# Shaping a minibinder for an AsnC family regulator

The target is a transcriptional regulator of the AsnC family, from the Bacteroidota/Chlorobiota group. The chain used here may be a single domain of it.

Target sequence: MSHLLDDTDLAILNHLQDNGRAQRNTIAELVNLSVPSVSERMKKLEERGLIEGYNAILNSKKFHFDITAFIFVQVDGSENYRDFVDKAIVEPEVLECHSITGDGSHFLKVRTKNTGSFESLLSRIQAWEGVSKTRSNLVLSSFKETRKLPVEHAVELIKS

Starting binder, 63 residues: MNFEMLLNMAFDLEDISENLSKQAEEMAEKGAPEGDVEYFREHSDYYGEMSEQYVKAAEKALQ

The two are predicted to dock like this:
Amino acid sequence: MSHLLDDTDLAILNHLQDNGRAQRNTIAELVNLSVPSVSERMKKLEERGLIEGYNAILNSKKFHFDITAFIFVQVDGSENYRDFVDKAIVEPEVLECHSITGDGSHFLKVRTKNTGSFESLLSRIQAWEGVSKTRSNLVLSSFKETRKLPVEHAVELIKS
Amino acid sequence: MNFEMLLNMAFDLEDISENLSKQAEEMAEKGAPEGDVEYFREHSDYYGEMSEQYVKAAEKALQ
Repeated sequence: MSHLLDDTDLAILNHLQDNGRAQRNTIAELVNLSVPSVSERMKKLEERGLIEGYNAILNSKKFHFDITAFIFVQVDGSENYRDFVDKAIVEPEVLECHSITGDGSHFLKVRTKNTGSFESLLSRIQAWEGVSKTRSNLVLSSFKETRKLPVEHAVELIKS
Repeated sequence: MNFEMLLNMAFDLEDISENLSKQAEEMAEKGAPEGDVEYFREHSDYYGEMSEQYVKAAEKALQ
């Protein structure tokens, strides 16, 4: 079960986090390996589940998703939690759904086209079984949004 | 929607409206561009109007 990453694996991972469409010959030059060697390392990282996938990142403003909000949701009764999560998972305007500590039971990140679609989404959420309260915070400005992980702590250098 | 749900909608929307209004006033005091201030005021008004509609619906639900 224990998996070791070396400095070459780290360099590949960090480059891919910055440029998911990086060509293998570019990566090979970066790490001073052959293209087949890079391909084999990438395949292993994917098979081990360290790379979960590759996705395009769309510009929400250019697609007119003008409202970003966080919604704190109180779901009464733990027997309602699974149904709430199932509904949140299939809602296309809900981007994140988390169970949280503190106030409320769940936390949502949503993006909608405009104020009308946000109201409609909020109304639907409030009607879900067990939802007793919501408190919403609109995002006024976003300064950083990244999926990049600082993975240097996961390296165990191979000793000679 | 029952009375409690309608009232919870009204509260959430009113809180949004109030926060947008406070942001607009702070921006105006600091000399922000008039268009940016207008944006927040317009949206504050919209959420306030939606909240009022839910209050009226909640009052009807009490009958």

The target's site has a helical side, with T115, G116, F118, E119, L122, S123, Q126 and A127. Strands contribute I67 and the stretch from S132 to L138, and L140 lies in a loop beyond. The binder faces this surface with two helices.

We compare each mutant with the template, meaning the best design so far. All structures are computer models, and every effect on binding is predicted from them rather than measured.

## 1. I16W

I16, on binder helix 1, rests against the target's F118, S136 and L138. In the I16W variant, predicted recognition of the target is poorer than in the template. No reliable bound arrangement emerges, perhaps because tryptophan is too large for this space. I16 stays.

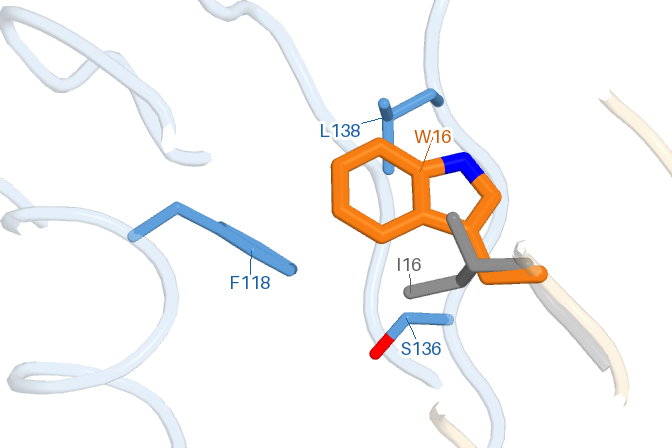
I16W laid onto the template's pose, with the old side chain gray, the new one orange and target residues F118, S136 and L138 blue. Only one of the repeated predictions is pictured each time, with dashes for its possible hydrogen bonds; the text follows the consensus of the predictions, so the two can differ.

## 2. L20M

L20, further along helix 1, only grazes the target's L140. L20M seems to diminish predicted affinity, so leucine stays. The mutant cannot be placed with confidence, and so faint an original contact does not explain the loss.

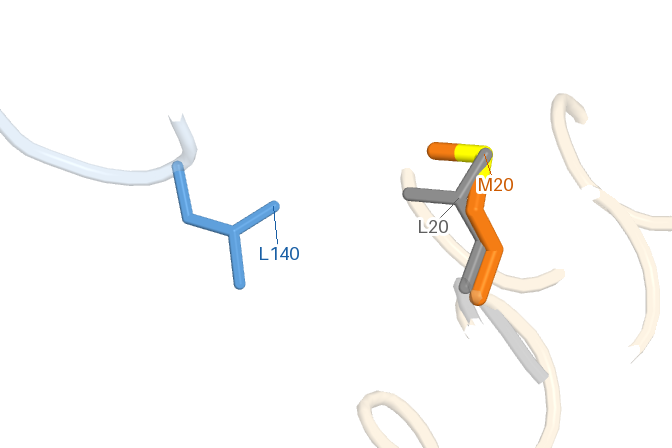
L20M laid onto the template's pose, beside target L140.

## 3. M9S and Y54R

M9 on helix 1 lies against target L122, S123 and Q126, while Y54 on helix 2 contacts and hydrogen-bonds to target E119. If M9S and Y54R are introduced, the computed verdict for binding is no change, and neither is kept.

S9 hydrogen-bonds to Q126, and R54 forms a salt bridge with E119. Binder M1 gains target Q126, and binder M5 trades target A127 for Q126 and S132. Binder D12 and I16 lose target L122 and F118, respectively. New polar bonds may offset lost packing, but we cannot separate the two mutations.

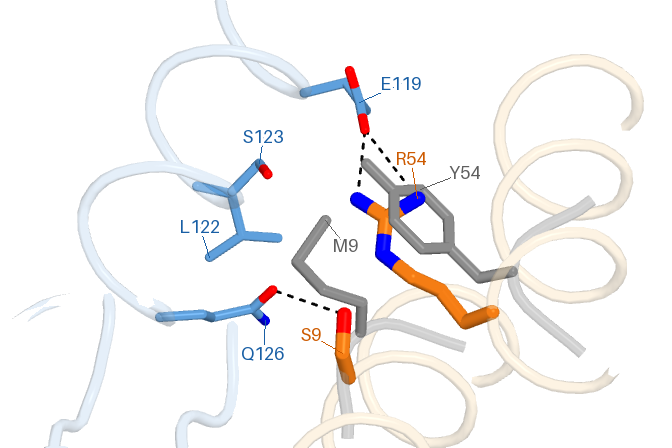
M9S and Y54R with target E119, L122, S123 and Q126.

## 4. Y54F

Y54F removes the hydroxyl with which the binder's tyrosine bonds to target E119. In this variant, modelled recognition is poorer than in the template, and Y54 stays. The complex is uncertain, but a likely reason is that phenylalanine offers the carboxylate no hydrogen bond donor.

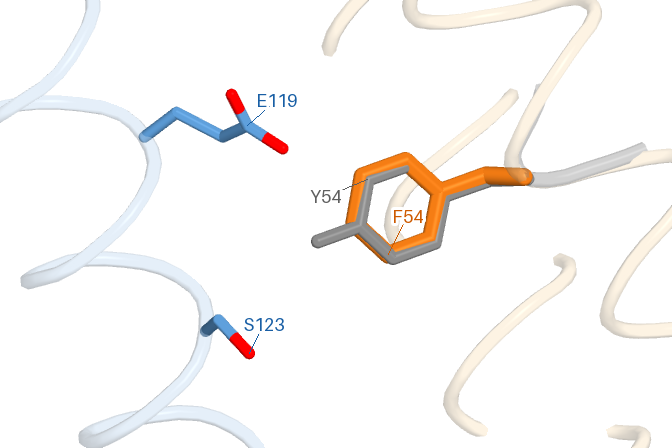
Y54F laid onto the template's pose, near target E119 and S123.

## 5. F40Y

F40 on helix 2 leans on target L140. F40Y seems to leave predicted affinity intact and is not adopted. Tyrosine meets the same leucine, which suggests that the added hydroxyl contributes little.

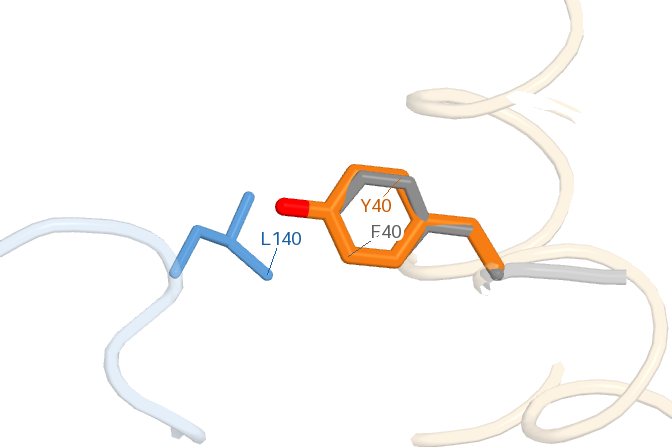
F40Y beside target L140.

## 6. D12H

D12 on helix 1 sits among target L122, T134, R135 and S136, hydrogen-bonding to T134 and to both the side chain and backbone of S136. With D12H, the expected verdict for binding is impairment, so D12 stays. No dependable pose is found. The bulkier imidazole probably cannot reproduce the bonds of a compact carboxylate.

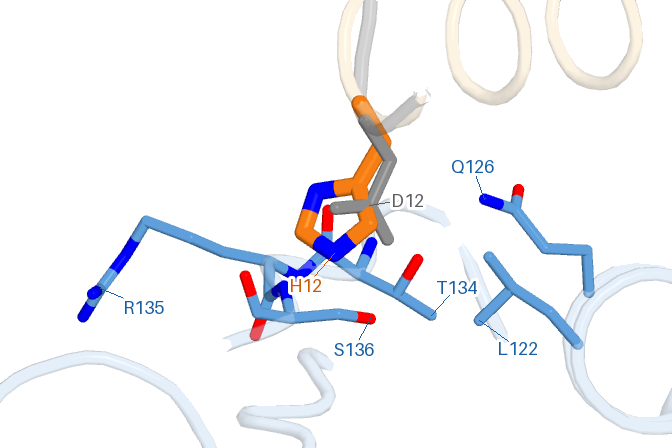
D12H laid onto the template's pose, among target L122, Q126, T134, R135 and S136.

## 7. D15W

D15 on helix 1 scarcely reaches target S136. In the D15W variant, predicted recognition improves, and this mutant becomes the template.

W15 lies against target R135 and hydrogen-bonds to N137 and the S136 backbone. Tryptophan plausibly suits this strand because it combines reach, a broad face for the arginine to rest on, and a ring NH that can donate a hydrogen bond.

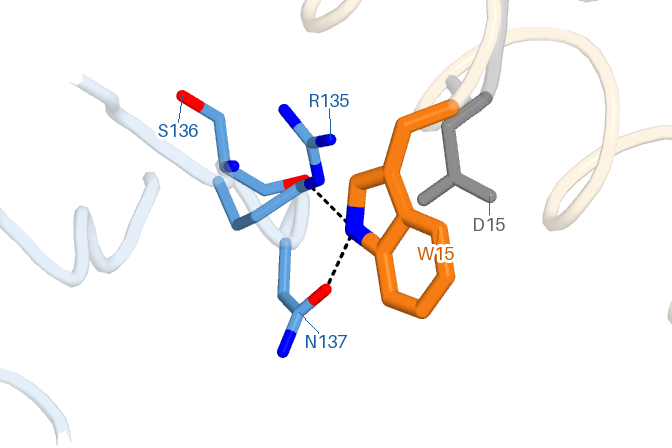
D15W with target R135, S136 and N137.

## 8. F40L

F40L replaces the helix 2 ring that contacts target L140 with a smaller, aliphatic side chain. It seems to enhance computed affinity and is carried forward. L40 hardly meets L140, so the contacts do not explain the gain.

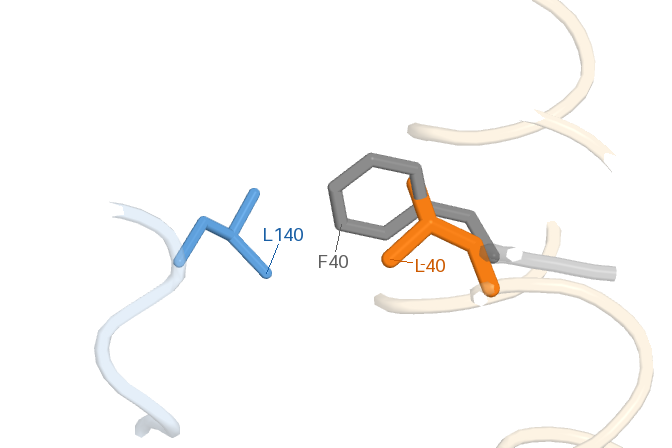
F40L beside target L140.

## 9. F11E and Q23V

On helix 1, F11 brushes target R135 and Q23 rests on target L140. If F11E and Q23V are introduced, binding is predicted to improve, and both join the template.

E11 still only brushes R135, and V23 keeps the contact with L140. Valine may be a better nonpolar partner for leucine, and glutamate may benefit from the nearby positive charge, but neither can be credited alone.

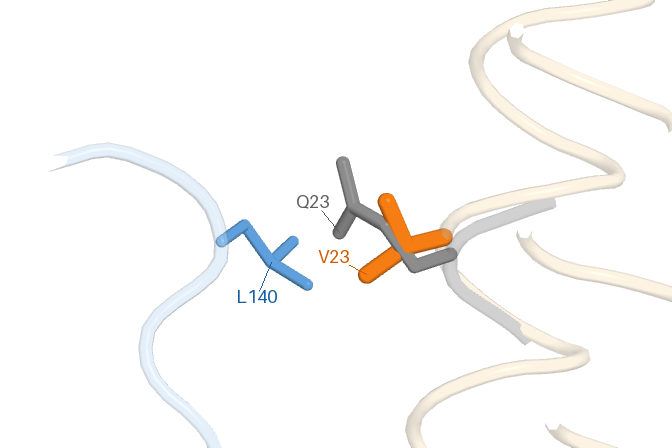
Q23V beside target L140.

## 10. D12E

D12E lengthens by one methylene the binder acid that bonds to target T134 and S136. In this variant, predicted recognition is poorer than in the template, so aspartate stays.

E12 keeps those hydrogen bonds and adds one to the target's R135 backbone, but no longer packs against S136. The backbone of binder M9 gains a bond to target Q126, while binder W15 loses its bonds to S136 and N137. The longer acid apparently fits at its neighbour's expense.

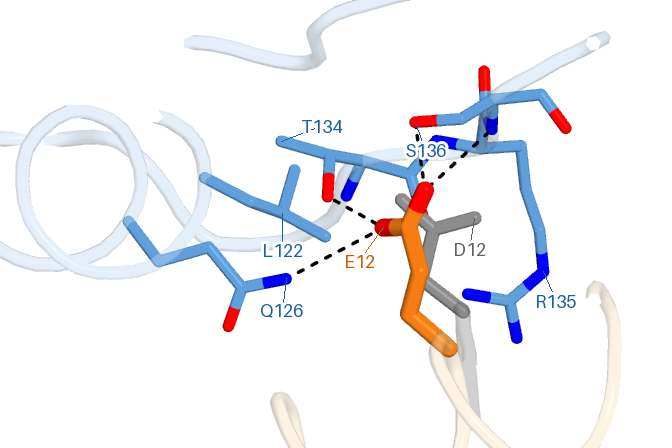
D12E among target L122, Q126, T134, R135 and S136.

## 11. Y54F

In the present template, binder Y54 still touches and hydrogen-bonds to target E119. Here Y54F seems to diminish predicted affinity greatly, and it is set aside. The model settles on no convincing complex, consistent with E119 needing a polar partner.

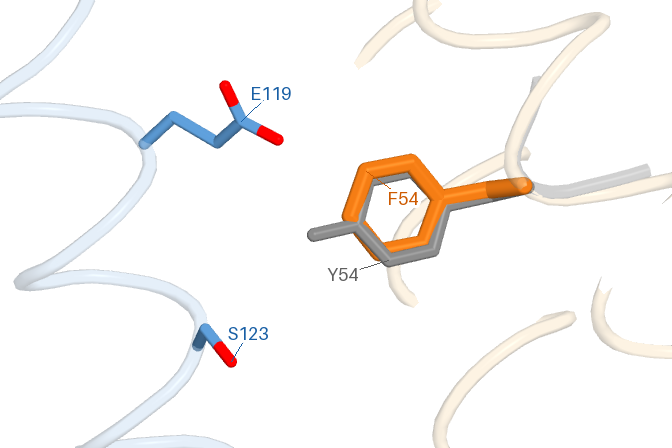
Y54F overlaid on the template's pose, with target E119 and S123.

## 12. Y47F

Y47 on helix 2 covers target T115, F118 and L138. If Y47F is introduced, no change in binding is expected, and the template keeps tyrosine. F47 covers the same residues, so at this position the ring, rather than the hydroxyl, appears to do the work.

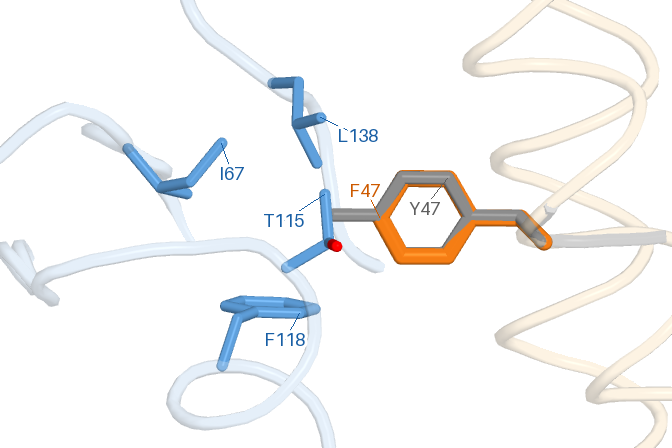
Y47F with target I67, T115, F118 and L138.

## 13. L13Q

L13 on helix 1 makes only glancing contact with target L122. In the L13Q variant, computed recognition is poorer, and leucine stays. Q13 is just as marginal to the interface, but binder M50 loses its contact with target E119. Leucine may help hold the binder's helices in position, a job less suited to a polar amide.

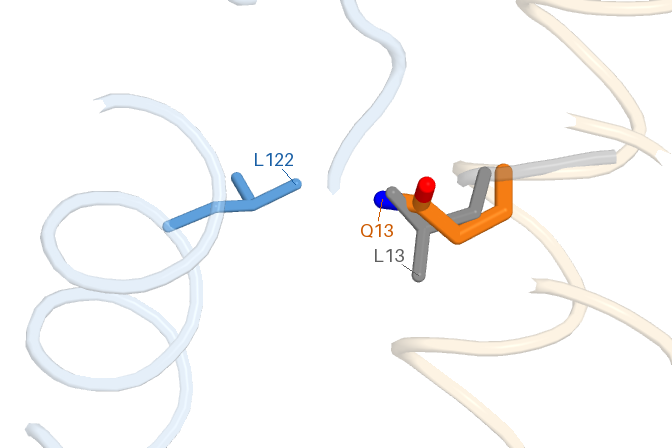
L13Q beside target L122.

## 14. Y46I

Y46 on helix 2 lies against target T115. Y46I seems to enhance modelled affinity and enters the template. I46 only skims T115, while binder M50 now settles against that threonine. Removing the large ring may let helix 2 sit more comfortably.

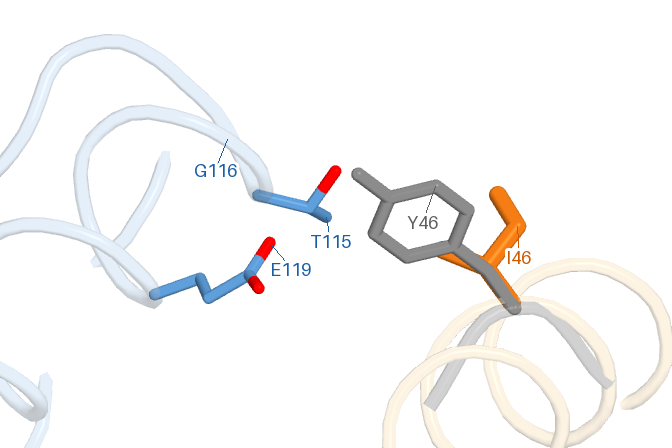
Y46I with target T115, G116 and E119.

## 15. Y54F

With isoleucine now at binder position 46, Y54 retains its contact and hydrogen bond with target E119. If Y54F is introduced, the predicted verdict for binding is severe impairment, and tyrosine stays. Again no trustworthy pose results, suggesting that gains elsewhere do not make up for this hydroxyl.

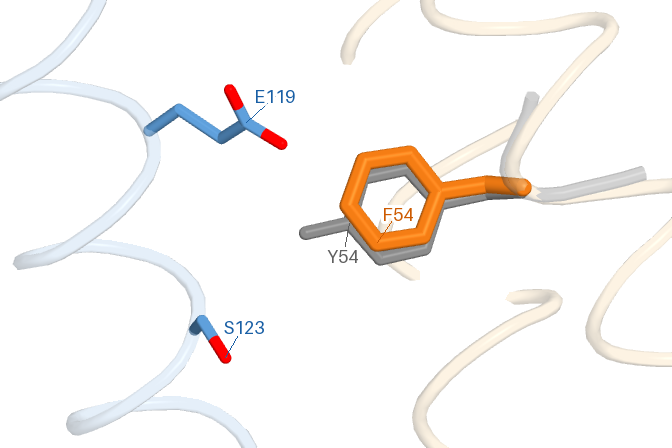
Y54F placed on the template's pose, beside target E119 and S123.

## 16. N8S

N8 on helix 1 hydrogen-bonds to the target's S132 backbone and, through its own backbone, to target Q126. In the N8S variant, predicted recognition equals that of the template, which is retained. S8 bonds to Q126 but not S132, and binder M1 leaves target S123. Either small polar residue seems able to find a partner here.

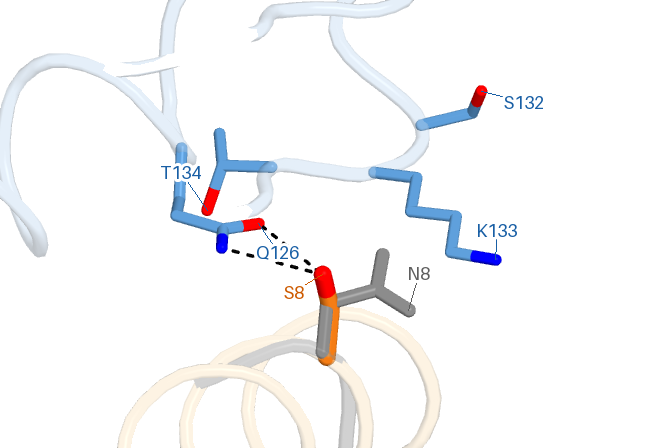
N8S with target Q126, S132, K133 and T134.

## 17. M1D and D12F

M1, in the binder's N-terminal loop, touches target S123, and D12 bonds to target T134 and S136. Together, M1D and D12F seem to diminish predicted affinity sharply, and neither is kept.

The binder's placement becomes uncertain. D12F is a natural suspect, since a phenyl ring cannot make aspartate's hydrogen bonds, but M1D is not tested alone and may contribute.

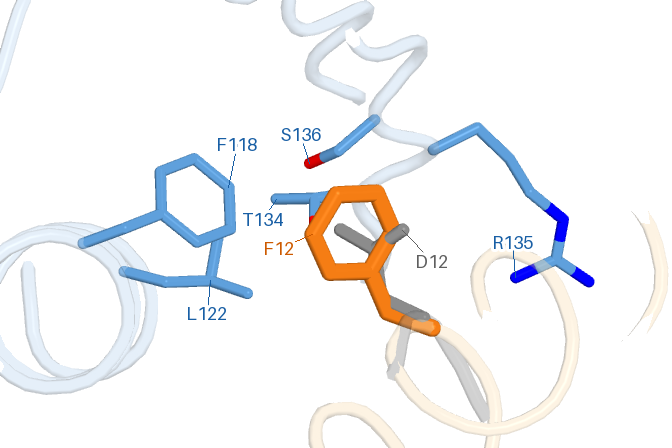
D12F laid onto the template's pose, among target F118, L122, T134, R135 and S136.

## 18. E11Q

Binder E11 lies just within reach of target R135. If E11Q is introduced, the computed verdict for binding is no change, and E11 stays. Q11 makes no lasting contact with the target, so a negative charge here seems dispensable.

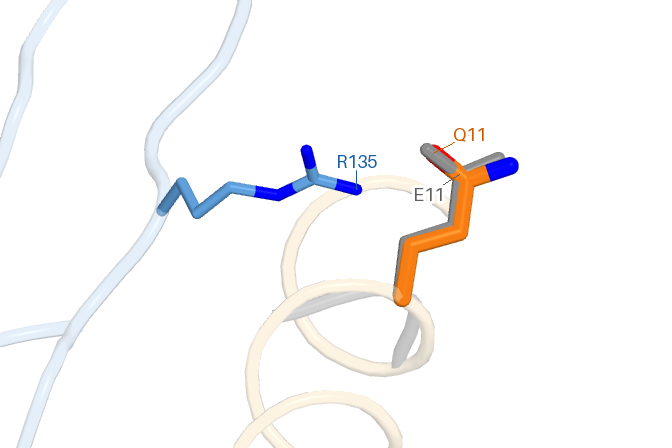
E11Q near target R135.

## 19. I16V

I16V trims a methyl group from the binder side chain that meets target F118, S136 and L138. In this variant, predicted recognition matches the template, which keeps isoleucine. V16 holds S136 and L138 but loses F118, while binder L13 closes on target L122, perhaps in compensation.

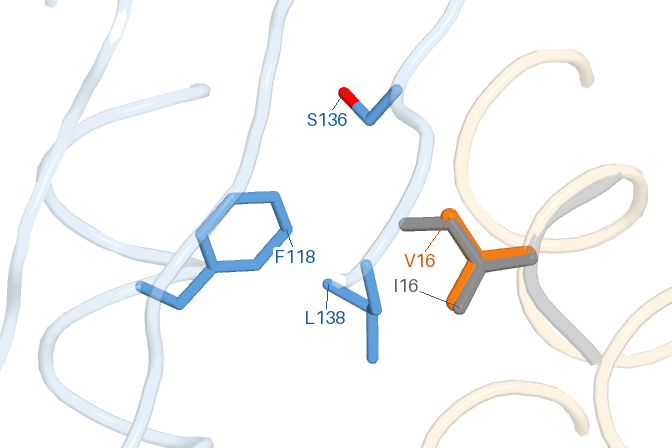
I16V with target F118, S136 and L138.

## The resulting design

The best design is the template from mutant 14, carrying F11E, D15W, Q23V, F40L and Y46I. It is predicted to bind far better than the start, and its interface is modelled with confidence.

Final sequence: MNFEMLLNMAEDLEWISENLSKVAEEMAEKGAPEGDVEYLREHSDIYGEMSEQYVKAAEKALQ

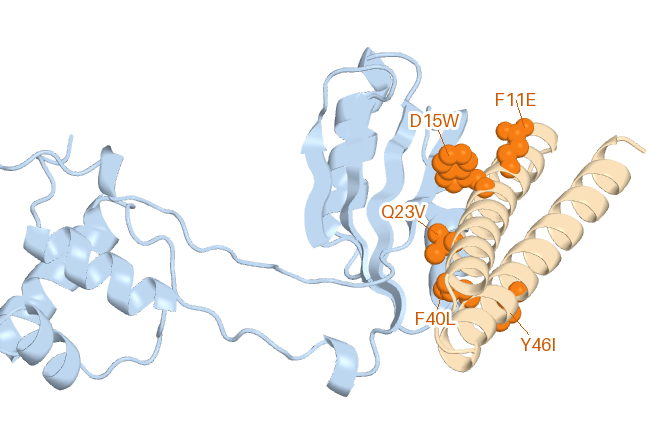
The final complex, with the target pale blue, the binder pale orange and side chains that differ from the start as orange spheres.

## What this target wants from a binder

Along the target's strand, the predictions favor aspartate at binder position 12, bonded to T134 and S136, and tryptophan at 15, lying on R135 and bonding to S136 and N137. On the helical side, they favor a hydrogen bond donor at binder position 54 for target E119. Tyrosine serves, and arginine may too, although it appears only alongside M9S.

Between these polar contacts, the models favor nonpolar packing. Target F118 and L138 take a modest branched side chain at binder position 16 and an aromatic ring at 47. Binder M9 and M50 cover the target's helix, while binder L20 and V23 meet target L138 and L140, respectively. At the margins, leucine at binder position 40 and isoleucine at 46 are preferred to the original aromatic residues, and positions 8 and 11 tolerate the polar swaps tried.

The predictions argue against lengthening or replacing the binder's acid at 12, crowding 16 with tryptophan, and removing the hydroxyl at 54. They also disfavor glutamine at 13 and methionine at 20, a reminder that a residue with little direct contact can still matter.